Variants of an antibody Fv against the molybdopterin synthase sulfur carrier subunit

The target was the sulfur carrier subunit of molybdopterin synthase from Pseudomonadota. All structures and binding outcomes described here were computed, and none was measured experimentally.

Target sequence: MIQLRYFASLREQLGRDTEAIEPSAGATVAELRAFLCARGEPWAAALAPEQRILAAVNQEMARPDSGVADGDEVAFFPPVTGG

Starting design: VH: EVQLVESGGGLVQPGGSLRLSCAASGFISEYYYMNWVRQAPGKGLEWVGEIEIEGDGGTTHYAESVKGRFTISRDDSKNSLYLQMNSLKTEDTAVYYCARMSYAFSDLQVRLIGFDPWGQGTTVTVSS VL: DIVMTQTPLSLSVTPGQPASISCKSSQSLLDSDGNTKLNWVLQKPGQSPQRLIYEVSNRVSGVPDRFSGSGSGTDFTLKISRVEAEDVGVYYCMQILENSTFGQGTKLEIK

A model of the two together, with the target as the first chain:
Amino acid sequence: MIQLRYFASLREQLGRDTEAIEPSAGATVAELRAFLCARGEPWAAALAPEQRILAAVNQEMARPDSGVADGDEVAFFPPVTGG
Amino acid sequence: EVQLVESGGGLVQPGGSLRLSCAASGFISEYYYMNWVRQAPGKGLEWVGEIEIEGDGGTTHYAESVKGRFTISRDDSKNSLYLQMNSLKTEDTAVYYCARMSYAFSDLQVRLIGFDPWGQGTTVTVSS
Amino acid sequence: DIVMTQTPLSLSVTPGQPASISCKSSQSLLDSDGNTKLNWVLQKPGQSPQRLIYEVSNRVSGVPDRFSGSGSGTDFTLKISRVEAEDVGVYYCMQILENSTFGQGTKLEIK
Repeated sequence: MIQLRYFASLREQLGRDTEAIEPSAGATVAELRAFLCARGEPWAAALAPEQRILAAVNQEMARPDSGVADGDEVAFFPPVTGG
Repeated sequence: EVQLVESGGGLVQPGGSLRLSCAASGFISEYYYMNWVRQAPGKGLEWVGEIEIEGDGGTTHYAESVKGRFTISRDDSKNSLYLQMNSLKTEDTAVYYCARMSYAFSDLQVRLIGFDPWGQGTTVTVSS
Repeated sequence: DIVMTQTPLSLSVTPGQPASISCKSSQSLLDSDGNTKLNWVLQKPGQSPQRLIYEVSNRVSGVPDRFSGSGSGTDFTLKISRVEAEDVGVYYCMQILENSTFGQGTKLEIK
């Protein structure tokens, strides 16, 4: 299973902080995001391509084409402000 | 290994210009707030400025002592950070470090938790 | 700018004895999410700075448990329970709430 984590306003919009999904849902960050969008609302709006959403795989910041494997943790979150 | 390596330091006259580079390896630098910090000989650490991630328009912030003279930029295709220094003064003589702002992933939040790693530094000497 | 004030600026300690460094900020370092944005940084002689502690009290991996941080709001303390020769260097408190700033540094020496 791939372990998904949602943070900050994305967690609030989706009404959950974690879930597990089958590896067949996607082999990259971009494919996983598209799979989630395909569920309909609230995922479609929250993870829409125009939304500024970052991803990390196993706590390392990742690109849309970064690979995802069975057992990985994938985080989605809006850009963190601060400094 | 996550690393930062600064280069471009040297001797320059007052009023001159110099461009420092910071090469990142082992991580995708475009997703991290990046910082410059300097240390004058025998003195403490002084923050120079930061560049935010591209998603925030690449906004930069500077210490008052360098504002208007220094410009931070990044080239994400080269995984690199730059510091353009213009109108240099003798007070700008220092070792210049680049540093990455790190993240922590808690149960509910992603947080910024300070500078790690730091580069090895590059020396700038502004002297007649 | 948030001003960070350290005391003492210099500390000479017999090996095996404790050390304590105070840091005060000109305003609260507590952010809107309840996290206190205070770090401790060490610069050993001839080396680049390195982060020791983040969010007041969390030791970075590899930092010995003889280092401890405490405090809240505007008043913070770094303690070393038993100073060792490898602990020499300059210790900085640092805030990252806005436009990072450093304390003046505390030079730790062995006497």

Residues are numbered sequentially along each chain, with the antibody's marked heavy or light. Each variant was made from the parent, meaning the best design up to that point.

The starting design met the target mainly through its heavy chain. In CDR-H3, heavy Phe105 and Val110 lay against the target's strand residues Phe7 and Phe77, while heavy Tyr103 spanned target Met61 and Val80. CDR-H1 covered the target loop from Met61 to Arg63, and heavy Asp56 in CDR-H2 formed a salt bridge with target Arg52. Light Glu98 reached the target's terminal Gly83.

1. The modeled complex suggested that heavy D107V left binding unchanged from the parent. In CDR-H3, the aspartate had only grazed target Arg5 and Phe7. Valine made a backbone hydrogen bond to that arginine, and heavy Glu54 gained a salt bridge with target Arg52, but these brought no net advantage and the parent was kept.

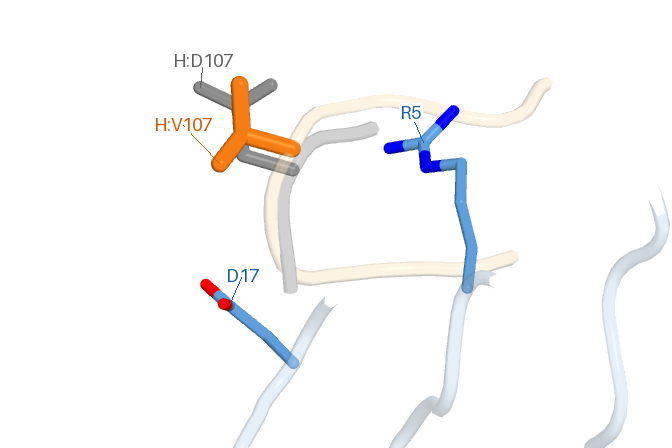
Heavy D107V is shown near target Arg5 and Asp17, with the old side chain gray, the new one orange and target residues blue. The close-ups each come from a single predicted structure, whose polar contacts are dashed; the text follows the consensus of the predictions, so the two can differ.

2. Predicted binding with heavy E50T/Y103F worsened sharply. Heavy Glu50 in CDR-H2 had no stable target contact, whereas heavy Tyr103 had rested on target Met61 and Val80. The variant could not be placed reliably on the target, and the effects of losing the charge and the hydroxyl could not be separated.

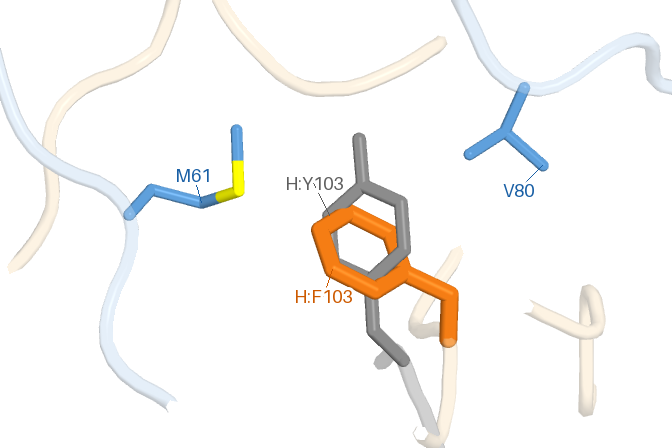
Heavy Y103F is shown with target Met61 and Val80.

3. Heavy L108F/light N99P was computed to be neutral for binding. Heavy Leu108 in CDR-H3 had leaned on the target's helical Arg11 and shared a backbone hydrogen bond with target Ala8. Phenylalanine only brushed those residues and target Phe7. In CDR-L3, proline gave up a faint contact with target Gly83. The lost contacts appeared dispensable.

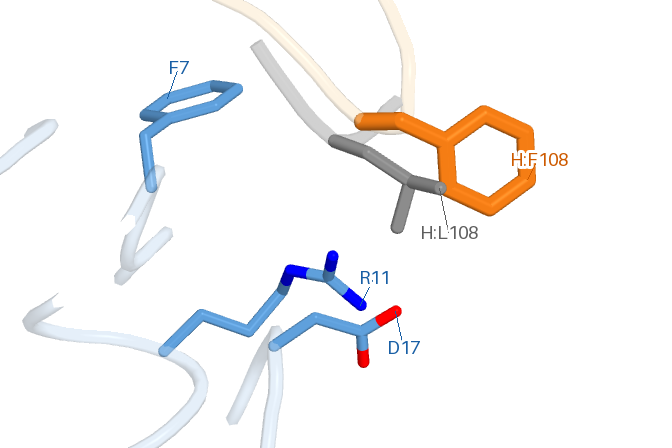
Heavy L108F is shown with target Phe7, Arg11 and Asp17.

4. With heavy L108M/light E98N, binding was expected to stay level with the parent. Methionine, nonpolar like leucine, still lay against target Arg11, although the backbone bond to target Ala8 disappeared. Light Asn98 lacked the glutamate's backbone bond to target Gly83, again at no evident cost.

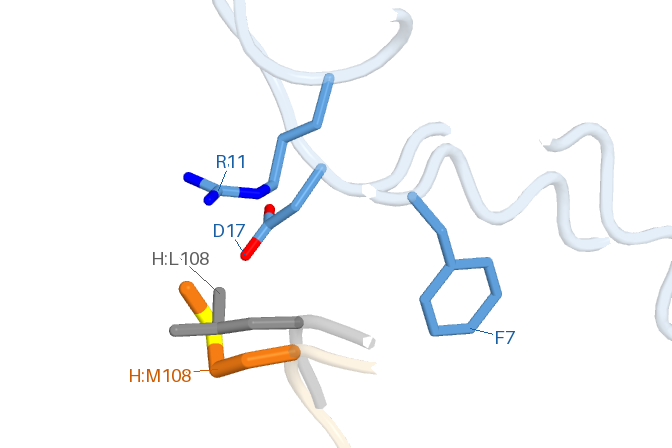
Heavy L108M is shown with target Phe7, Arg11 and Asp17.

5. The modeled complex suggested that heavy I28P tightened binding. Isoleucine in CDR-H1 had contacted target Ala62 and Arg63, and proline sat against target Met61 and Arg63. Heavy Tyr31 also reached target Leu54, while heavy Leu108 stopped packing against target Arg11. Proline restricts the backbone and may have held CDR-H1 in a shape suited to this surface. This variant became the parent.

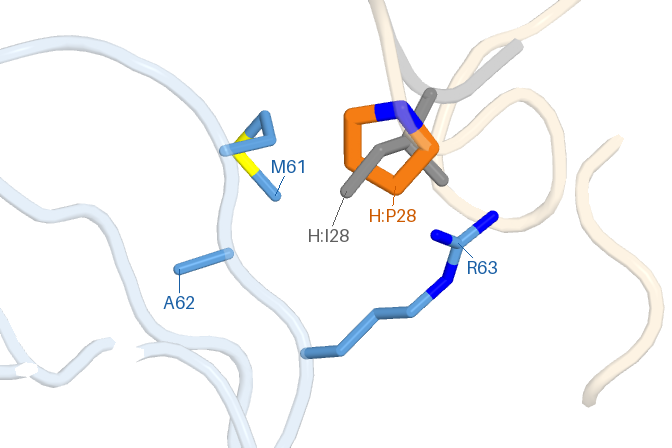
Heavy I28P is shown with target Met61, Ala62 and Arg63.

6. Predicted binding with heavy Y103F/V110L worsened greatly. Both CDR-H3 residues had touched target Val80, with the tyrosine also against target Met61 and the valine against target Phe7 and Phe77. No reliable binding arrangement emerged, so the contacts could not show whether the missing hydroxyl, the added bulk or both were responsible.

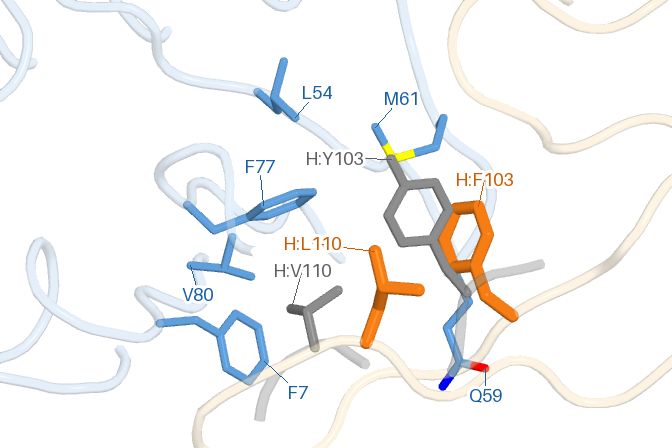
Heavy Y103F/V110L is shown with target Phe7, Leu54, Gln59, Met61, Phe77 and Val80.

7. Heavy P28V/Y32M was predicted to be strongly unfavorable for binding. Valine kept proline's contact with target Arg63 but lost target Met61, which heavy Met32 still touched as the tyrosine had. So modest a change in contacts hardly explained the drop. Removing both a backbone constraint and an aromatic ring may have unsettled CDR-H1.

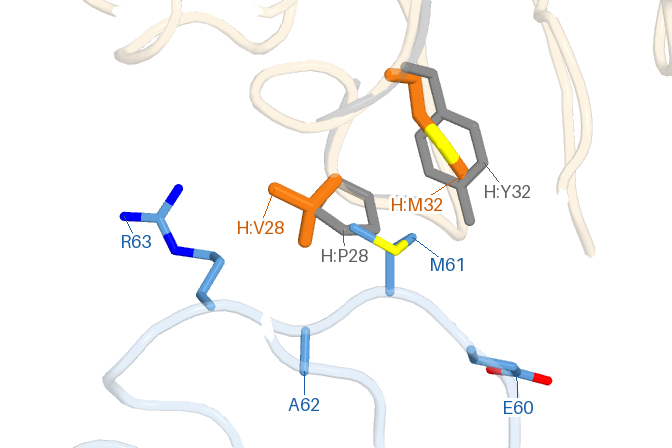
Heavy P28V/Y32M is shown with target Glu60, Met61, Ala62 and Arg63.

8. With heavy D56W, binding was expected to match the parent's. The aspartate's salt bridge to target Arg52 gave way to tryptophan packing against the target's loop residue Pro79. Aromatic rings often sit well on proline, and that contact may have offset the lost charge pair.

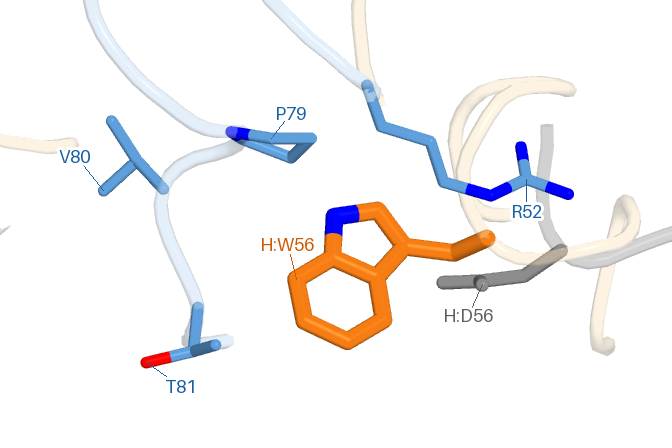
Heavy D56W is shown with target Arg52, Pro79, Val80 and Thr81.

9. The modeled complex suggested that light N99R did not change binding. In this parent, the asparagine's backbone was hydrogen bonded to that of target Gly83, whereas arginine found no lasting partner. Chain ends are often mobile, which could make a bond there worth little.

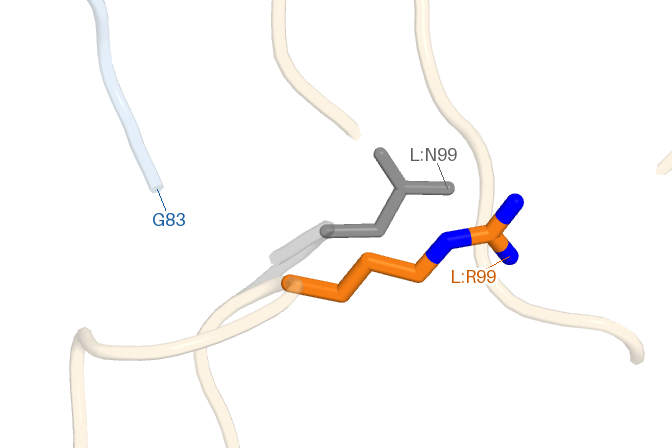
Light N99R is shown with target Gly83.

10. Computed binding with heavy S29W/Y32K worsened severely. In CDR-H1, the serine had skimmed target Arg63 and the tyrosine had rested on target Met61. The variant gave no dependable pose. Lysine is a poor substitute for a ring beside methionine, and tryptophan could have crowded the loop, but neither mutation was tested alone.

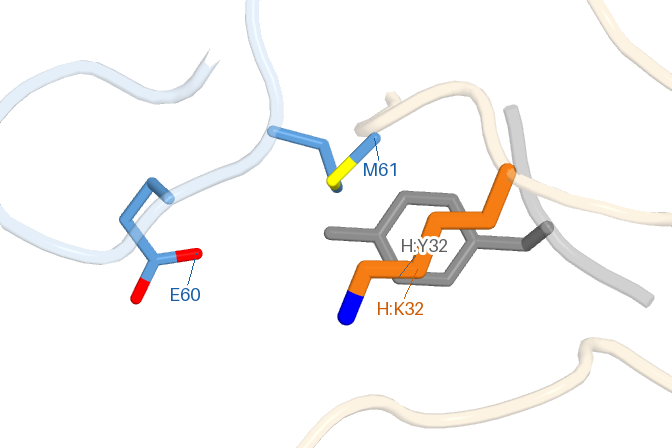
Heavy Y32K is shown with target Glu60 and Met61.

11. Heavy V110L alone was predicted to be highly unfavorable for binding. Leucine kept valine's contacts with target Phe77 and Val80 but lost target Phe7. Heavy Tyr33 and Tyr103 lost their hold on target Val80, and heavy Ser106 lost its backbone bond to target Arg5. New hydrogen bonds from heavy Tyr32 to target Glu60 and Met61, and a salt bridge from heavy Arg100 to that glutamate, did not compensate. The longer side chain probably disturbed a close fit and shifted the interface.

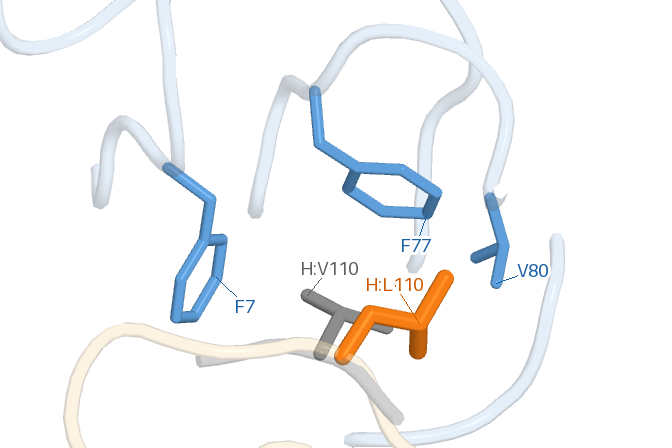
Heavy V110L is shown with target Phe7, Phe77 and Val80.

12. With heavy Q109Y/light E98G, binding was expected to decrease relative to the parent. The CDR-H3 glutamine had grazed target Phe7, and tyrosine settled on target Ala8, while light Gly98 lost a marginal contact with target Gly83. Target Arg5 lost its bond to heavy Ser106 and a salt bridge to heavy Asp107, and bonded to the backbone of heavy Phe105 instead. Heavy Tyr32 and Leu108 gained bonds to the backbones of target Met61 and Ala8, respectively. The rearrangement of CDR-H3 may have been costly, though either mutation could have contributed.

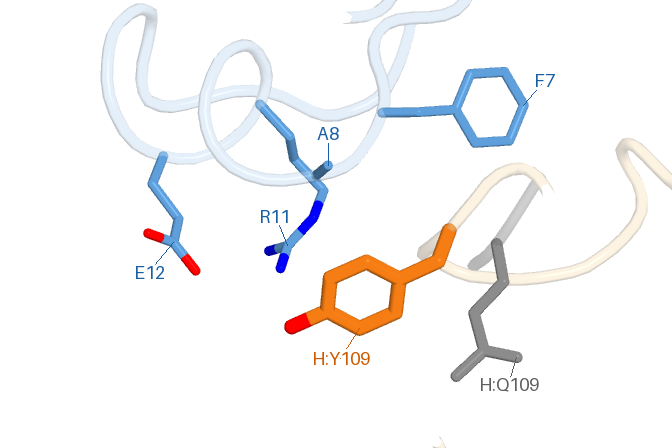
Heavy Q109Y is shown with target Phe7, Ala8, Arg11 and Glu12.

13. Modeling suggested that heavy Y103A greatly loosened binding. Alanine removed the ring that had spanned target Met61 and Val80, and the antibody no longer took up a trustworthy position. A methyl group was probably too small to cover those nonpolar side chains.

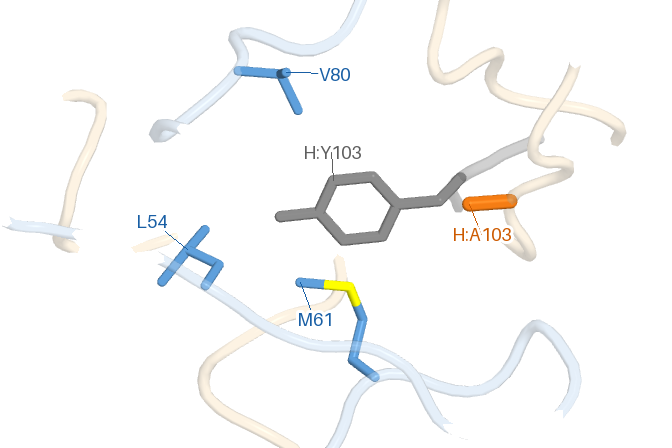
Heavy Y103A is shown with target Leu54, Met61 and Val80.

14. Predicted binding with heavy D56L improved. Leucine exchanged the salt bridge with target Arg52 for packing against target Pro79 and Thr81. An exposed salt bridge competes with water, so covering nonpolar surface can be worth more. Shape seemed to matter too, since tryptophan had packed only against the proline and brought no gain. This variant became the parent.

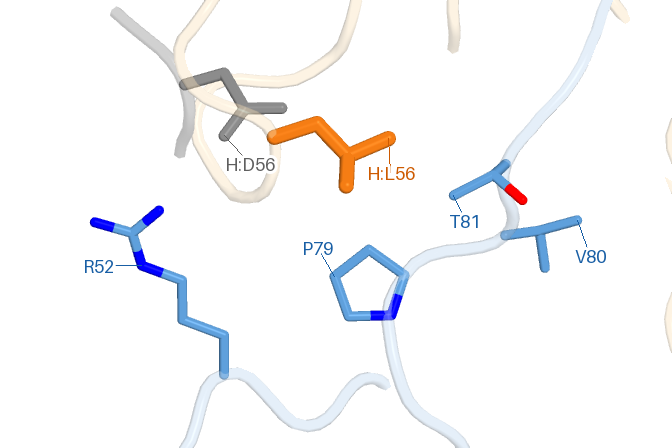
Heavy D56L is shown with target Arg52, Pro79, Val80 and Thr81.

15. Heavy G55M/L108D was computed to be favorable for binding. In CDR-H2, methionine kept glycine's backbone bond to target Arg52 and added packing against target Arg52, Leu54 and Pro79. Heavy Asp108 retained the backbone bond that leucine made to target Arg11 in this parent. Contacts of heavy Ile53 with target Pro79 and heavy Leu112 with target Gly82 were lost. The new packing was a plausible source of the gain, but neither mutation was tested alone, and both were carried forward.

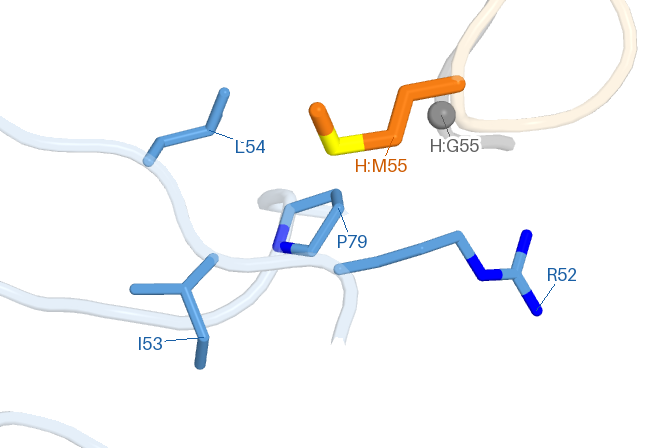
Heavy G55M is shown with target Arg52, Ile53, Leu54 and Pro79.

16. With heavy D108K, binding was expected to stay level with the new parent. The hydrogen bond to target Arg11 survived the charge reversal, presumably because it came from the backbone. This argued against an important charge attraction, and the parent kept its aspartate.

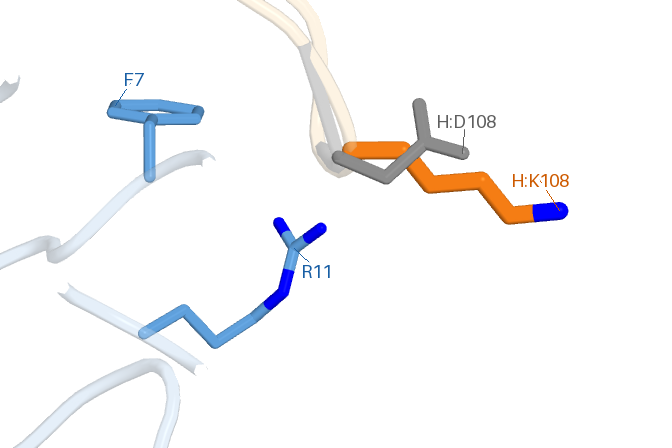
Heavy D108K is shown with target Phe7 and Arg11.

17. The modeled complex suggested that heavy D107Y did not alter binding. Tyrosine made the same backbone bond to target Arg5 as the parent's aspartate. As with valine earlier, the side chain seemed to matter little, and the mutation was not retained.

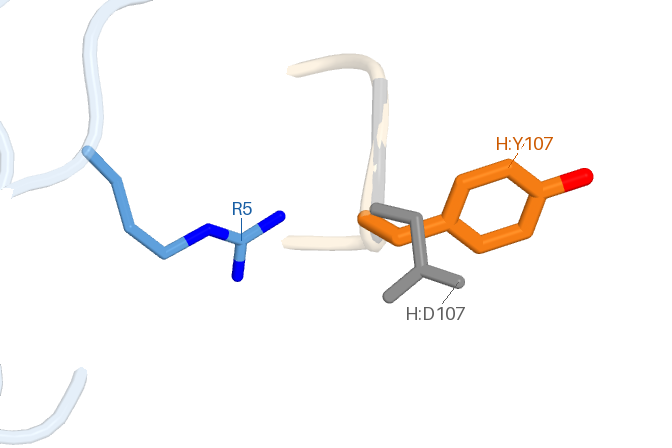
Heavy D107Y is shown with target Arg5.

The best design overall carried heavy I28P/G55M/D56L/L108D. Its predicted binding was far better than the starting design's, and its interface was modeled with confidence.

Final design: VH: EVQLVESGGGLVQPGGSLRLSCAASGFPSEYYYMNWVRQAPGKGLEWVGEIEIEMLGGTTHYAESVKGRFTISRDDSKNSLYLQMNSLKTEDTAVYYCARMSYAFSDDQVRLIGFDPWGQGTTVTVSS VL: DIVMTQTPLSLSVTPGQPASISCKSSQSLLDSDGNTKLNWVLQKPGQSPQRLIYEVSNRVSGVPDRFSGSGSGTDFTLKISRVEAEDVGVYYCMQILENSTFGQGTKLEIK

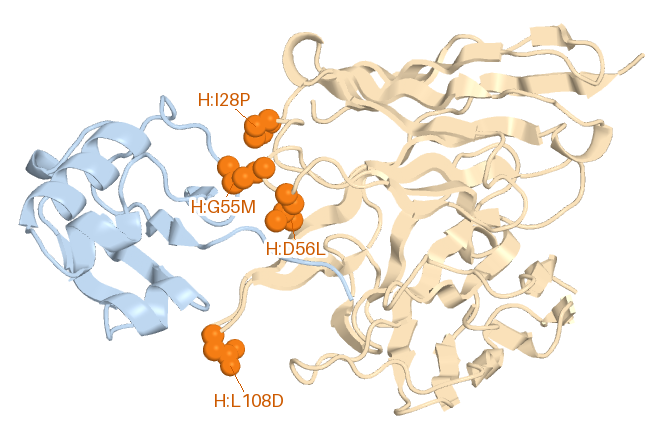
The whole final complex is shown with the target pale blue, the antibody pale orange and the side chains that differ from the start as orange spheres.

For this target, the predictions favored a closely fitted nonpolar core. An aromatic side chain at heavy Tyr103 covered target Met61 and Val80, and a small branched one at heavy Val110 met target Phe7, Phe77 and Val80. Heavy Tyr33, Phe105 and Leu112 also contacted this surface but were never varied. Beside the core, the predictions favored a rigid heavy Pro28, with heavy Tyr31 and Tyr32 retained, along target Met61 to Arg63. They also favored medium-sized nonpolar side chains near target Pro79, namely heavy Leu56 and, less certainly, heavy Met55.

Heavy positions 107 and 108, which in the final design bonded to the target through their backbones, tolerated varied side chains, as did light position 99. The changes to avoid, by these predictions, were lengthening heavy Val110, removing the ring of heavy Tyr103, the paired mutations that replaced heavy Tyr32 or Tyr103, and heavy Q109Y together with light E98G.